# Fitting an antibody to the surface loops of an EndoU nuclease

An arginine sits on a surface loop of the EndoU nuclease domain-containing protein from Metabacillus mangrovi, offering both a positive charge and a long flank to lean against. Around it lie valines, lysines and acidic residues. This is the site for our binder, an antibody Fv.

The target sequence: MKHIYHGEINKRGKAVGYHHESMMGGRVIPGSEKLPDKNGVYMAEVEIDGVRKVADSSFFPKEWNRVKVLKSIEQAYKTKQKLGSNKYRGVTSSGVKIEMYLNKDGSIATAYPLYKK

The starting design: VH: DVQLQESGPSLVKPSQTLSLTCSVTGDSITSDGWSWIRKFPGNRLEYMGYVNYGGGTYYNPSLKSRISITRDTSKNQYYLDLNSVTTEDTATYYCANKYLEYWGQGTLVTVSA VL: DIVLTQSPATLSVTPGNSVSLSCRASQSIGTKLHWYQQKSHESPRLLIKAASERMSGIPSRFSGSGSGTDFTLSINSVETEDFGMYFCQQLALLPQTFGGGTKLEIK

Folding the sequences together gives this model.
């Protein structure tokens, strides 16, 4: 998955991409947002480098700052379970499920929350 | 279970607008995105476009100036309009959900003078 | 547009034998590839999503593999009901595109 965002490198040397509207490598398509779920997670369509993705993307709540996003990803990383070859899922203390793709060295390449229907 | 069914004319004259309806049962059309696909003689498939759960649309650039996809959430239907058709638009037209897990039966539309 | 090239165009097989169908993408699409079966006078049927995830109700003799640009649909011990057209589709970037298809026919 191509990074839509970059998180800051923390003191442990991790760089993460995550889905949040404040810092995107592309843009959200106007009029494409689905209403947020109970946790504030929402879905939208995105364009990256002038090309629209087929898949709708899920985003962390708009009101979360970078610190809360990164802490939530770290919580999910600590509870992660493998789903596929480089795909994992974890859960935050508030119950938000987060899917992650990992690099070969175990660092997070990208992370996004799961939308509750 | 989700079911989709295409309806509309089977014969359209060149230069006219091809108009099709897809009726969706078993789910609300606001809970998914909905696509139109066509299959030409010779087994070539072309993705035409979609209307998403938020009402936004995407159209294949090859058709952008001629295609419109709309929906009526109260009837649980969505529609294809393809303007200024030619004989090259003769195809079987399918409706489907956004990720093409559910397909309609398909309807053959012939464009002929 | 991402071009998907399917080979062979036609594959003749005796029932009971196994086959592999190829789909190659013009650029990396990760695992965002679907496989469809279409028999005469029917709608396409989704067999495999995301390169390797067999859909519910699809016999275990069907399996998908690959990532990036090279993808394979395998059918172990082909049965007479398996004959028909097979298409791959990429779902990475719009417009979604389809391969030209492989016709699986009785030898």
């Amino acid at each position: 998955m191509k990074h839509i965002y970059h998180g800051e490198i923390n003191k442990r040397g991790k760089a993460v991409g995550y889905h949040h509207e404040s810092m995107m490598g592309g843009r959200v398509i106007p009029g494409s947002e689905k209403l947020p779920d109970k946790n504030g997670v929402y879905m939208a369509e995105v364009e990256i480098d002038g090309v629209r993705k087929v898949a709708d993307s899920s985003f962390f709540p708009k009101e979360w700052n970078r610190v809360k996003v990164l802490k939530s990803i770290e919580q999910a990383y600590k509870t992660k379970q493998k789903l596929g070859s480089n795909k994992y899922r974890g859960v935050t203390s508030s119950g938000v499920k987060i899917e992650m793709y990992l690099n070969k060295d175990g660092s997070i390449a990208t992370a996004y929350p799961l939308y509750k229907k | 279970d989700v079911q989709l069914q295409e309806s509309g004319p089977s014969l359209v004259k060149p230069s006219q607008t091809l108009s099709l309806t897809c009726s969706v049962t078993g789910d609300s059309i606001t809970s998914d995105g909905w696509s139109w696909i066509r299959k030409f003689p010779g087994n070539r498939l072309e993705y035409m476009g979609y209307v998403n759960y938020g009402g936004g649309t995407y159209y294949n650039p090859s058709l952008k100036s001629r295609i419109s996809i709309t929906r009526d959430t109260s009837k649980n239907q969505y529609y294809l309009d393809l303007n200024s058709v030619t004989t090259e638009d003769t195809a079987t037209y399918y409706c489907a959900n956004k990720y093409l897990e559910y397909w309609g039966q398909g309807t053959l539309v012939t464009v002929s003078a | 547009d991402i071009v998907l090239t399917q080979s062979p165009a036609t594959l003749s097989v005796t029932p009971g034998n196994s086959v592999s169908l190829s789909c190659r993408a013009s650029q990396s699409i990760g695992t965002k590839l679907h496989w469809y079966q279409q028999k005469s006078h029917e709608s396409p049927r989704l067999l495999i999503k995301a390169a390797s995830e067999r859909m519910s109700g699809i016999p275990s003799r069907f399996s998908g593999s690959g990532s990036g640009t090279d993808f394979t649909l395998s059918i172990n011990s082909v049965e007479t009901e398996d004959f028909g057209m097979y298409f791959c589709q990429q779902l990475a970037l719009l417009p979604q595109t389809f391969g030209g298809g492989t016709k699986l026919e009785i030898k």

All structures and binding effects here are model predictions, and experiments might show otherwise. Numbering runs sequentially along each chain rather than following an antibody scheme. Binder residues carry VH or VL, and all others belong to the target.

At the outset, VH CDR-H2 meets K34, E45, R52 and D56, VH CDR-H3 reaches V54 through D56, and VL CDR-L3 runs alongside V51 through V54. A script picks mutations, and each candidate is compared with the incumbent, the best design so far.

## Around D56 and V54

Is VH K98N/VL L94M predicted to strengthen or weaken binding? To weaken it greatly. In the incumbent, VH K98 forms a salt bridge with D56, while VL L94 lies against R52, K53 and V54 and hydrogen-bonds to R52, backbone to backbone. The candidate has no reliable pose. Asparagine cannot replace lysine's charge, a plausible cost, though methionine may contribute.

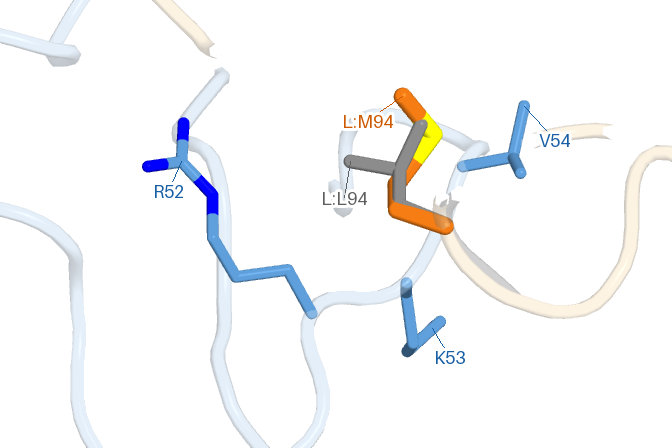
VL L94M laid onto the incumbent's pose beside R52, K53 and V54, with the old side chain gray, the new one orange and target residues blue. Throughout, dashed lines are the polar contacts of just the one model drawn; some don't hold up in repeat predictions, and the text doesn't count them.

Would you expect VH Y53S to destabilise the complex? No, stability likely stays the same. The tyrosine rests against K34 and D56 and hydrogen-bonds to D56, whereas serine only grazes K34. VH K98 gains a salt bridge with E45, which may compensate. The starting design remains the incumbent.

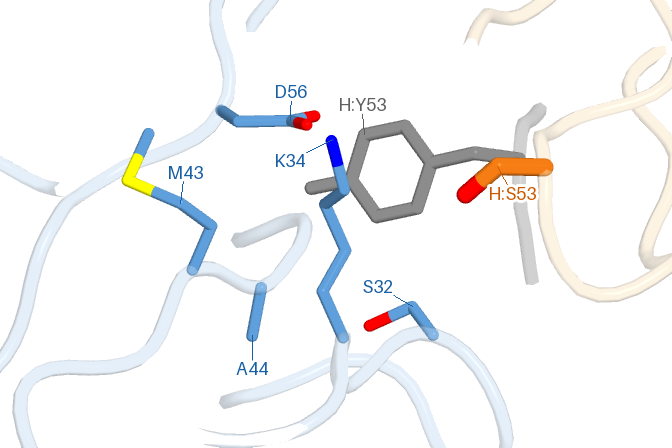
VH Y53S near K34 and D56.

If VH S31Q/VH K98S/VL Q96V were built, would it beat the incumbent? Probably not; it would fall short. VH S31 only brushes K34, VL Q96 contacts V54, and VH K98 pairs with D56. The model cannot place this candidate with confidence. Losing the lysine is again a suspect, but it is not tested alone.

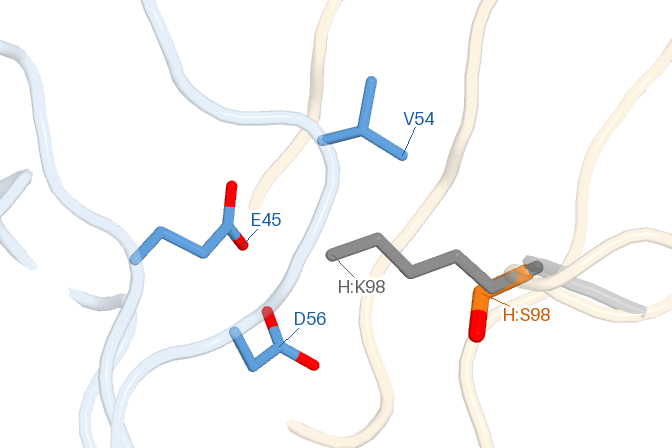
VH K98S laid onto the incumbent's pose near E45, V54 and D56.

What happens to affinity with VH Y99N/VH L100G/VL L94I? Predicted affinity falls. VH Y99 covers V54 and A55 and hydrogen-bonds to the D56 backbone, a reach asparagine is unlikely to match. VH L100 has no steady target contact, though glycine could loosen its loop, and isoleucine reshapes the side chain facing R52. With no dependable pose, these remain guesses.

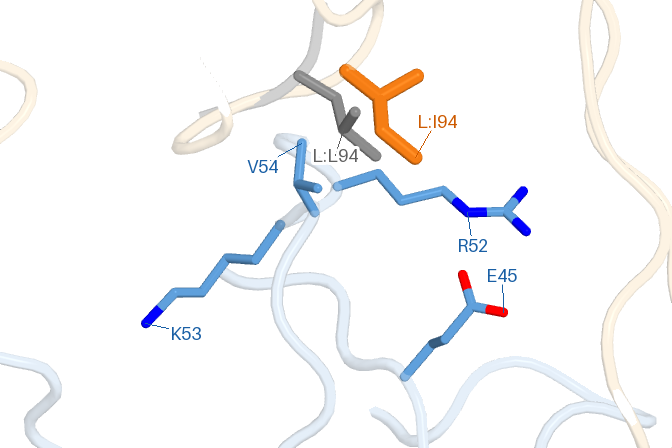
VL L94I near R52, K53 and V54.

Does binding survive VL L91W intact? Yes, it is predicted to be about unchanged. Tryptophan contacts V54 as leucine does, and VH Y99 adds a hydrogen bond to D56. The larger ring apparently fits but earns nothing, so the incumbent stays.

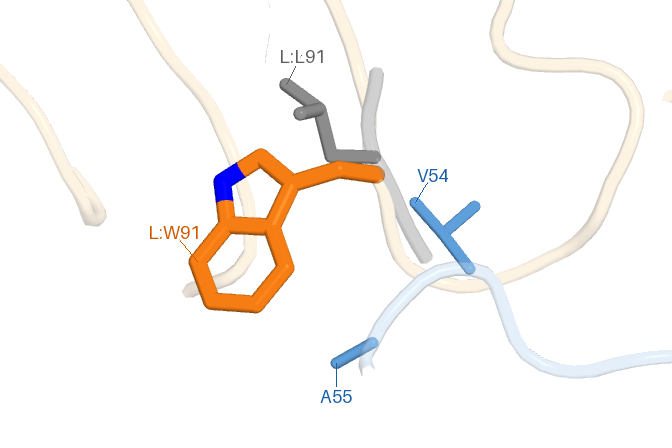
VL L91W beside V54 and A55.

## CDR-H2 and its neighbours

Is VH Y53D/VH G56Y/VL L94Q predicted to strengthen or weaken binding? Neither; it stays about the same. The aspartate trades tyrosine's contacts for a salt bridge with K34. Where glycine had no steady contact, VH Y56 reaches I29 and hydrogen-bonds to R52. VL Q94 keeps the backbone bond but loses K53, and VH K98 picks up E45. New contacts need not add up to a gain, and none of these mutations is kept.

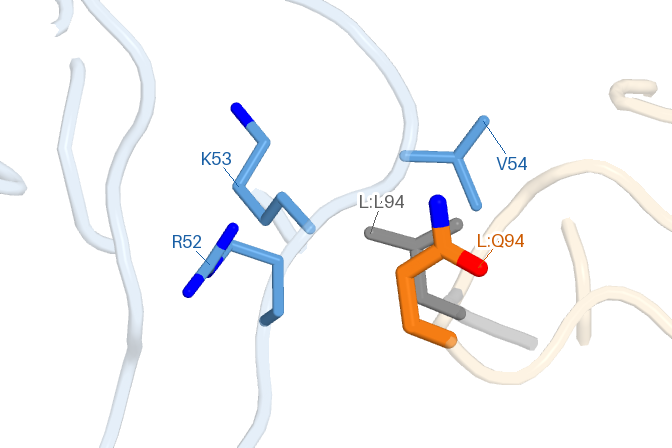
VL L94Q beside R52, K53 and V54.

Would you expect VH Y53H/VL A92M to destabilise the complex? No, it is likely stabilised, and this candidate becomes the incumbent. Histidine stays against K34 but gives up D56, while methionine preserves alanine's backbone bond with V54. VH Y58 loses contact with R52. VH K98 gains E45, but it also did so in candidates that merely tied, so the contacts leave the improvement unexplained.

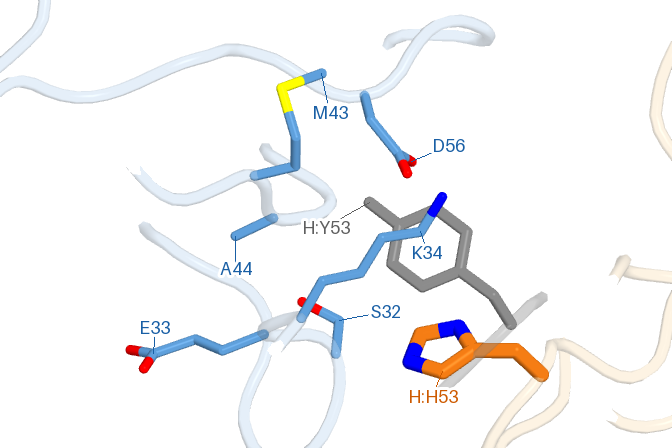
VH Y53H near E33, K34 and D56.

Assuming VH N52R/VH K98H were built, would it outdo the new incumbent? Probably not; weaker binding is expected. VH N52 hydrogen-bonds to E45, whereas arginine pairs with D56 and brings positive charge close to K34. Histidine, shorter than lysine and mostly neutral, swaps the E45 and D56 salt bridges for a hydrogen bond to the V54 backbone. Both repulsion and lost charge pairing could hurt.

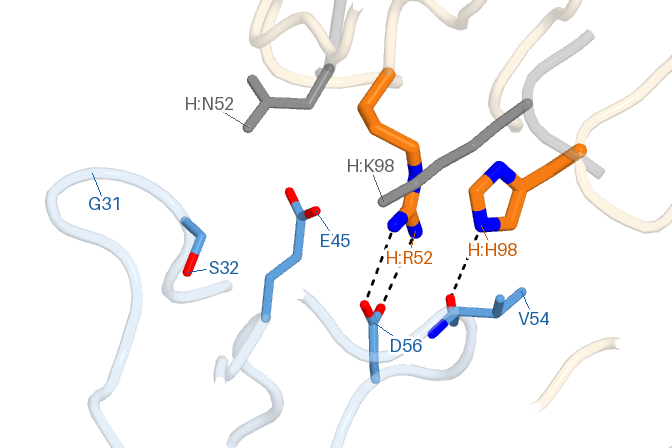
VH N52R/VH K98H near E45, V54 and D56.

What does VH Y50N/VH H53F/VH Y99W do to affinity? Computed affinity falls sharply. In the incumbent, VH Y50 rests against E45 and hydrogen-bonds to both E45 and R52, VH H53 meets K34, and VH Y99 covers V54 and A55. No trustworthy pose emerges for the candidate. Asparagine is probably too short for the job of VH Y50, though either new ring could also be at fault.

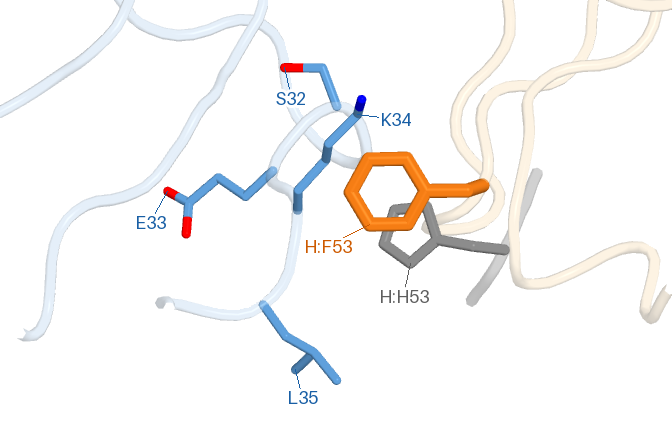
VH H53F beside S32, E33, K34 and L35.

## CDR-L3 along V51 to V54

Does binding survive VL L94Y intact? Yes, it is modelled as roughly equal. Tyrosine keeps leucine's backbone bond and its contacts with R52, K53 and V54. VH T57 and VH Y58 regain R52, while VH Y99 lets go of A55 and the D56 backbone. The position appears to tolerate a ring, but the incumbent stays.

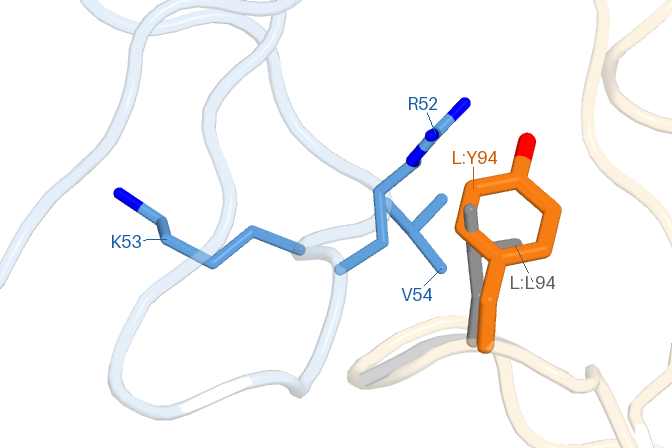
VL L94Y beside R52, K53 and V54.

Is VL L93N predicted to strengthen or weaken binding? To strengthen it, so the mutation carries forward. Leucine lies against V51 and K53. Asparagine keeps the V51 contact and hydrogen-bonds to K53. As this is the only mutation, the credit is clear, and the likely reason is that a small amide suits a lysine neighbour better than a purely greasy side chain does.

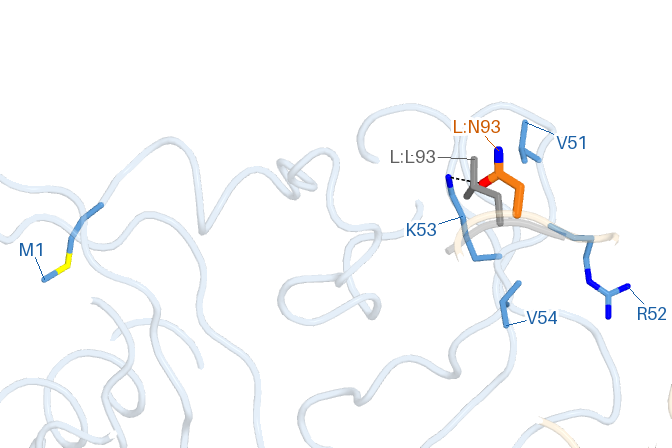
VL L93N near V51, R52 and K53.

Would you expect VL L91V/VL L94E/VL Q96R to destabilise the complex? No, it is likely stabilised, and all three join the incumbent. Valine only skims V54, while arginine takes over glutamine's contact with it. Glutamate keeps the backbone bond and the contacts with R52 and V54, but drops K53. VH Y99 leaves A55 and gains a hydrogen bond to the V54 backbone. An acid may suit this basic stretch, but it forms no modelled salt bridge, and the credit cannot be divided.

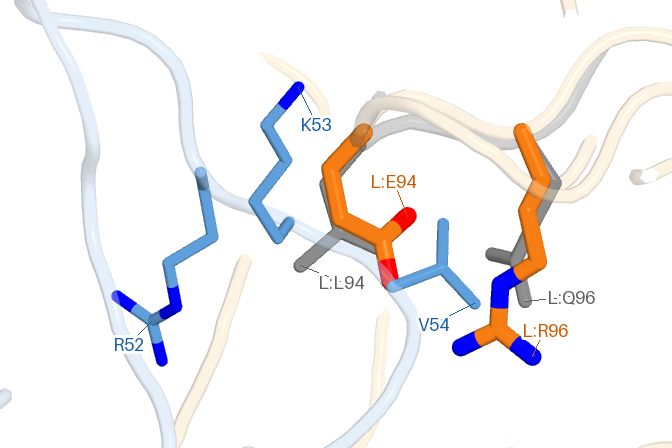
VL L94E/VL Q96R beside R52, K53 and V54.

If VH Y99D/VL M92F/VL N93I were built, would it beat the incumbent? Probably not; it would bind less well. Aspartate loses tyrosine's hold on V54 and finds no lasting replacement. Phenylalanine retains the backbone bond with V54, while isoleucine touches V51 but cannot offer asparagine's hydrogen bond to K53. That fits the earlier preference at VL 93, although the missing tyrosine could matter as much.

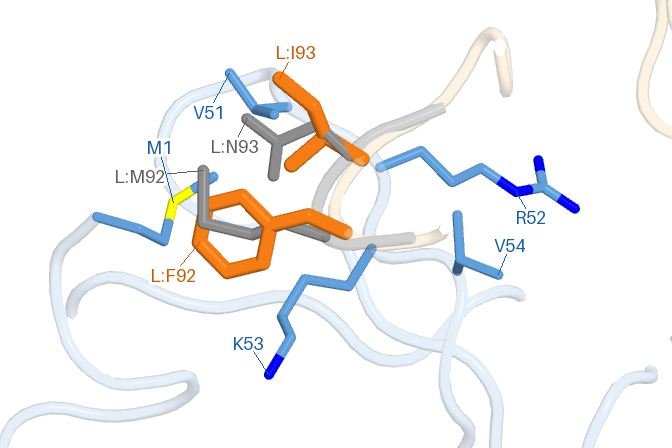
VL N93I/VL M92F near V51, K53 and V54.

## Where VH and VL meet at R52

What happens to affinity with VH Y50K/VH H53A? It is predicted to drop. Tyrosine hydrogen-bonds to both E45 and R52, whereas lysine forms a salt bridge with E45 and puts like charge beside R52. Alanine loses the K34 contact and the hydrogen bond that histidine makes to the E33 backbone in this incumbent. VH Y99 also loses its V54 backbone bond. New contacts with G31 and S32 evidently do not compensate.

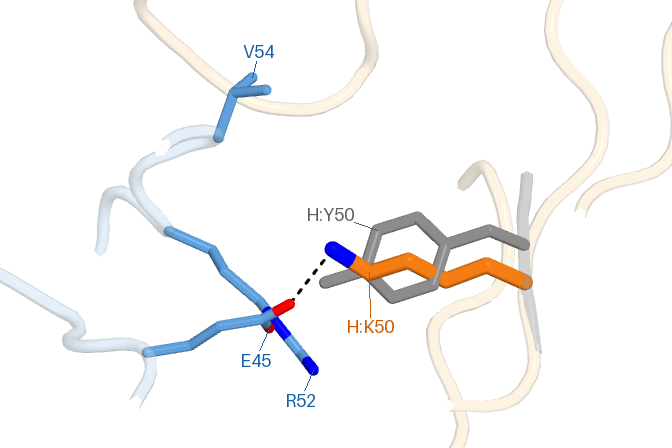
VH Y50K near E45, R52 and V54.

Does binding survive VH Y50S/VL M92T intact? No, it is predicted to weaken severely. Serine keeps none of tyrosine's contacts with E45 and R52, the binder shifts, and VH Y99 loses its V54 backbone bond. Threonine preserves methionine's backbone bond with V54, which points to the lost tyrosine as the likelier cause.

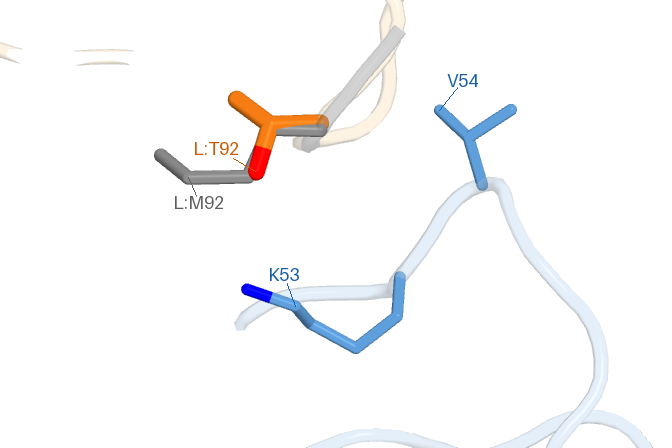
VL M92T beside K53 and V54.

Is VH H53F/VL E94Q predicted to strengthen or weaken binding? To weaken it. Phenylalanine still meets K34 but lacks histidine's ring nitrogens, and the E33 backbone bond disappears. Glutamine keeps glutamate's contacts without its charge, and VH Y99 disengages from V54. Either substitution could be responsible.

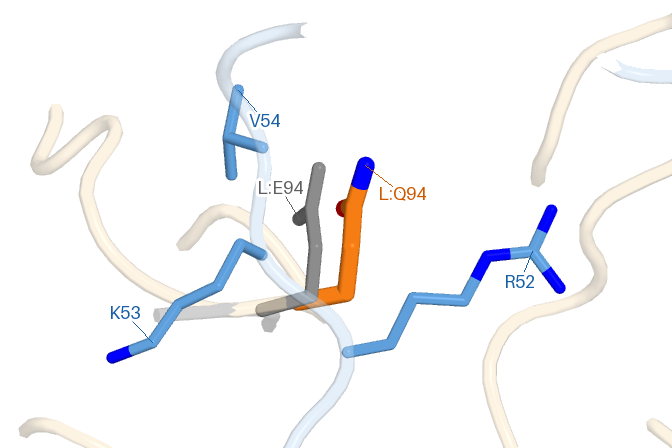
VL E94Q beside R52, K53 and V54.

Would you expect VH N52S/VL N93G/VL R96Y to destabilise the complex? Yes, likely by a wide margin. The replaced side chains hydrogen-bond to E45, engage V51 and K53, and contact V54, respectively. Shortening both asparagines plausibly removes useful polar contacts, but the candidate's placement is too uncertain to tell.

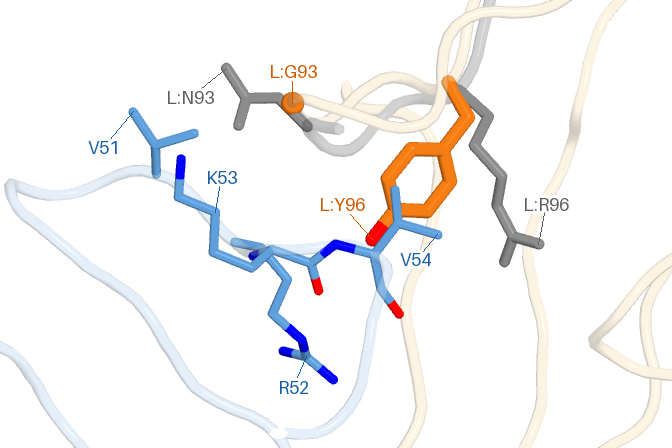
VL N93G/VL R96Y laid onto the incumbent's pose near V51, R52, K53 and V54.

## What the target wants

The best design carries VH Y53H and VL L91V/A92M/L93N/L94E/Q96R. It is predicted to bind far better than the start, with moderate confidence in the modelled interface.

Its sequence: VH: DVQLQESGPSLVKPSQTLSLTCSVTGDSITSDGWSWIRKFPGNRLEYMGYVNHGGGTYYNPSLKSRISITRDTSKNQYYLDLNSVTTEDTATYYCANKYLEYWGQGTLVTVSA VL: DIVLTQSPATLSVTPGNSVSLSCRASQSIGTKLHWYQQKSHESPRLLIKAASERMSGIPSRFSGSGSGTDFTLSINSVETEDFGMYFCQQVMNEPRTFGGGTKLEIK

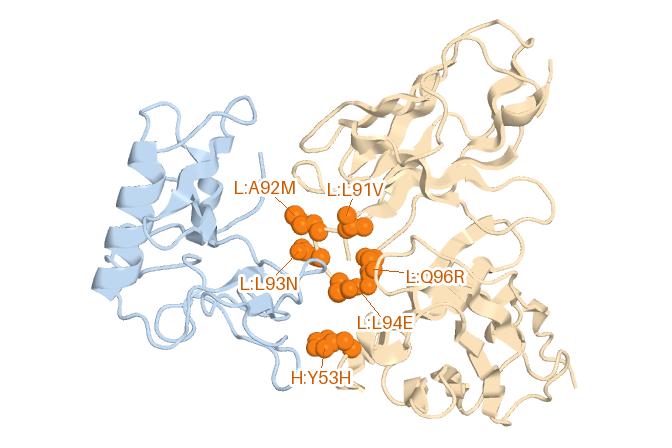
The final complex, with the target pale blue, the binder pale orange and side chains that differ from the start as orange spheres.

On VH, the predictions favor tyrosine at 50 to span E45 and R52, asparagine at 52 to hydrogen-bond to E45, lysine at 98 to pair with E45 and D56, and tyrosine at 99 against V54. Every candidate replacing one of these fares worse, though always alongside other mutations. VH 53 is more forgiving, with histidine in the best design.

On VL, they favor keeping CDR-L3 paired backbone to backbone with the target, 92 with V54 and 94 with R52, bonds that survive several different side chains. The clearest single gain is asparagine at VL 93, facing K53. Valine at VL 91, glutamate at VL 94 and arginine at VL 96 are supported as a set.

The predictions argue against shrinking the VH tyrosines at 50 and 99, removing the charge of VH K98, or placing positive charge next to R52 or K34. Extra bulk alone at VL 91 or VL 94 brings no expected benefit.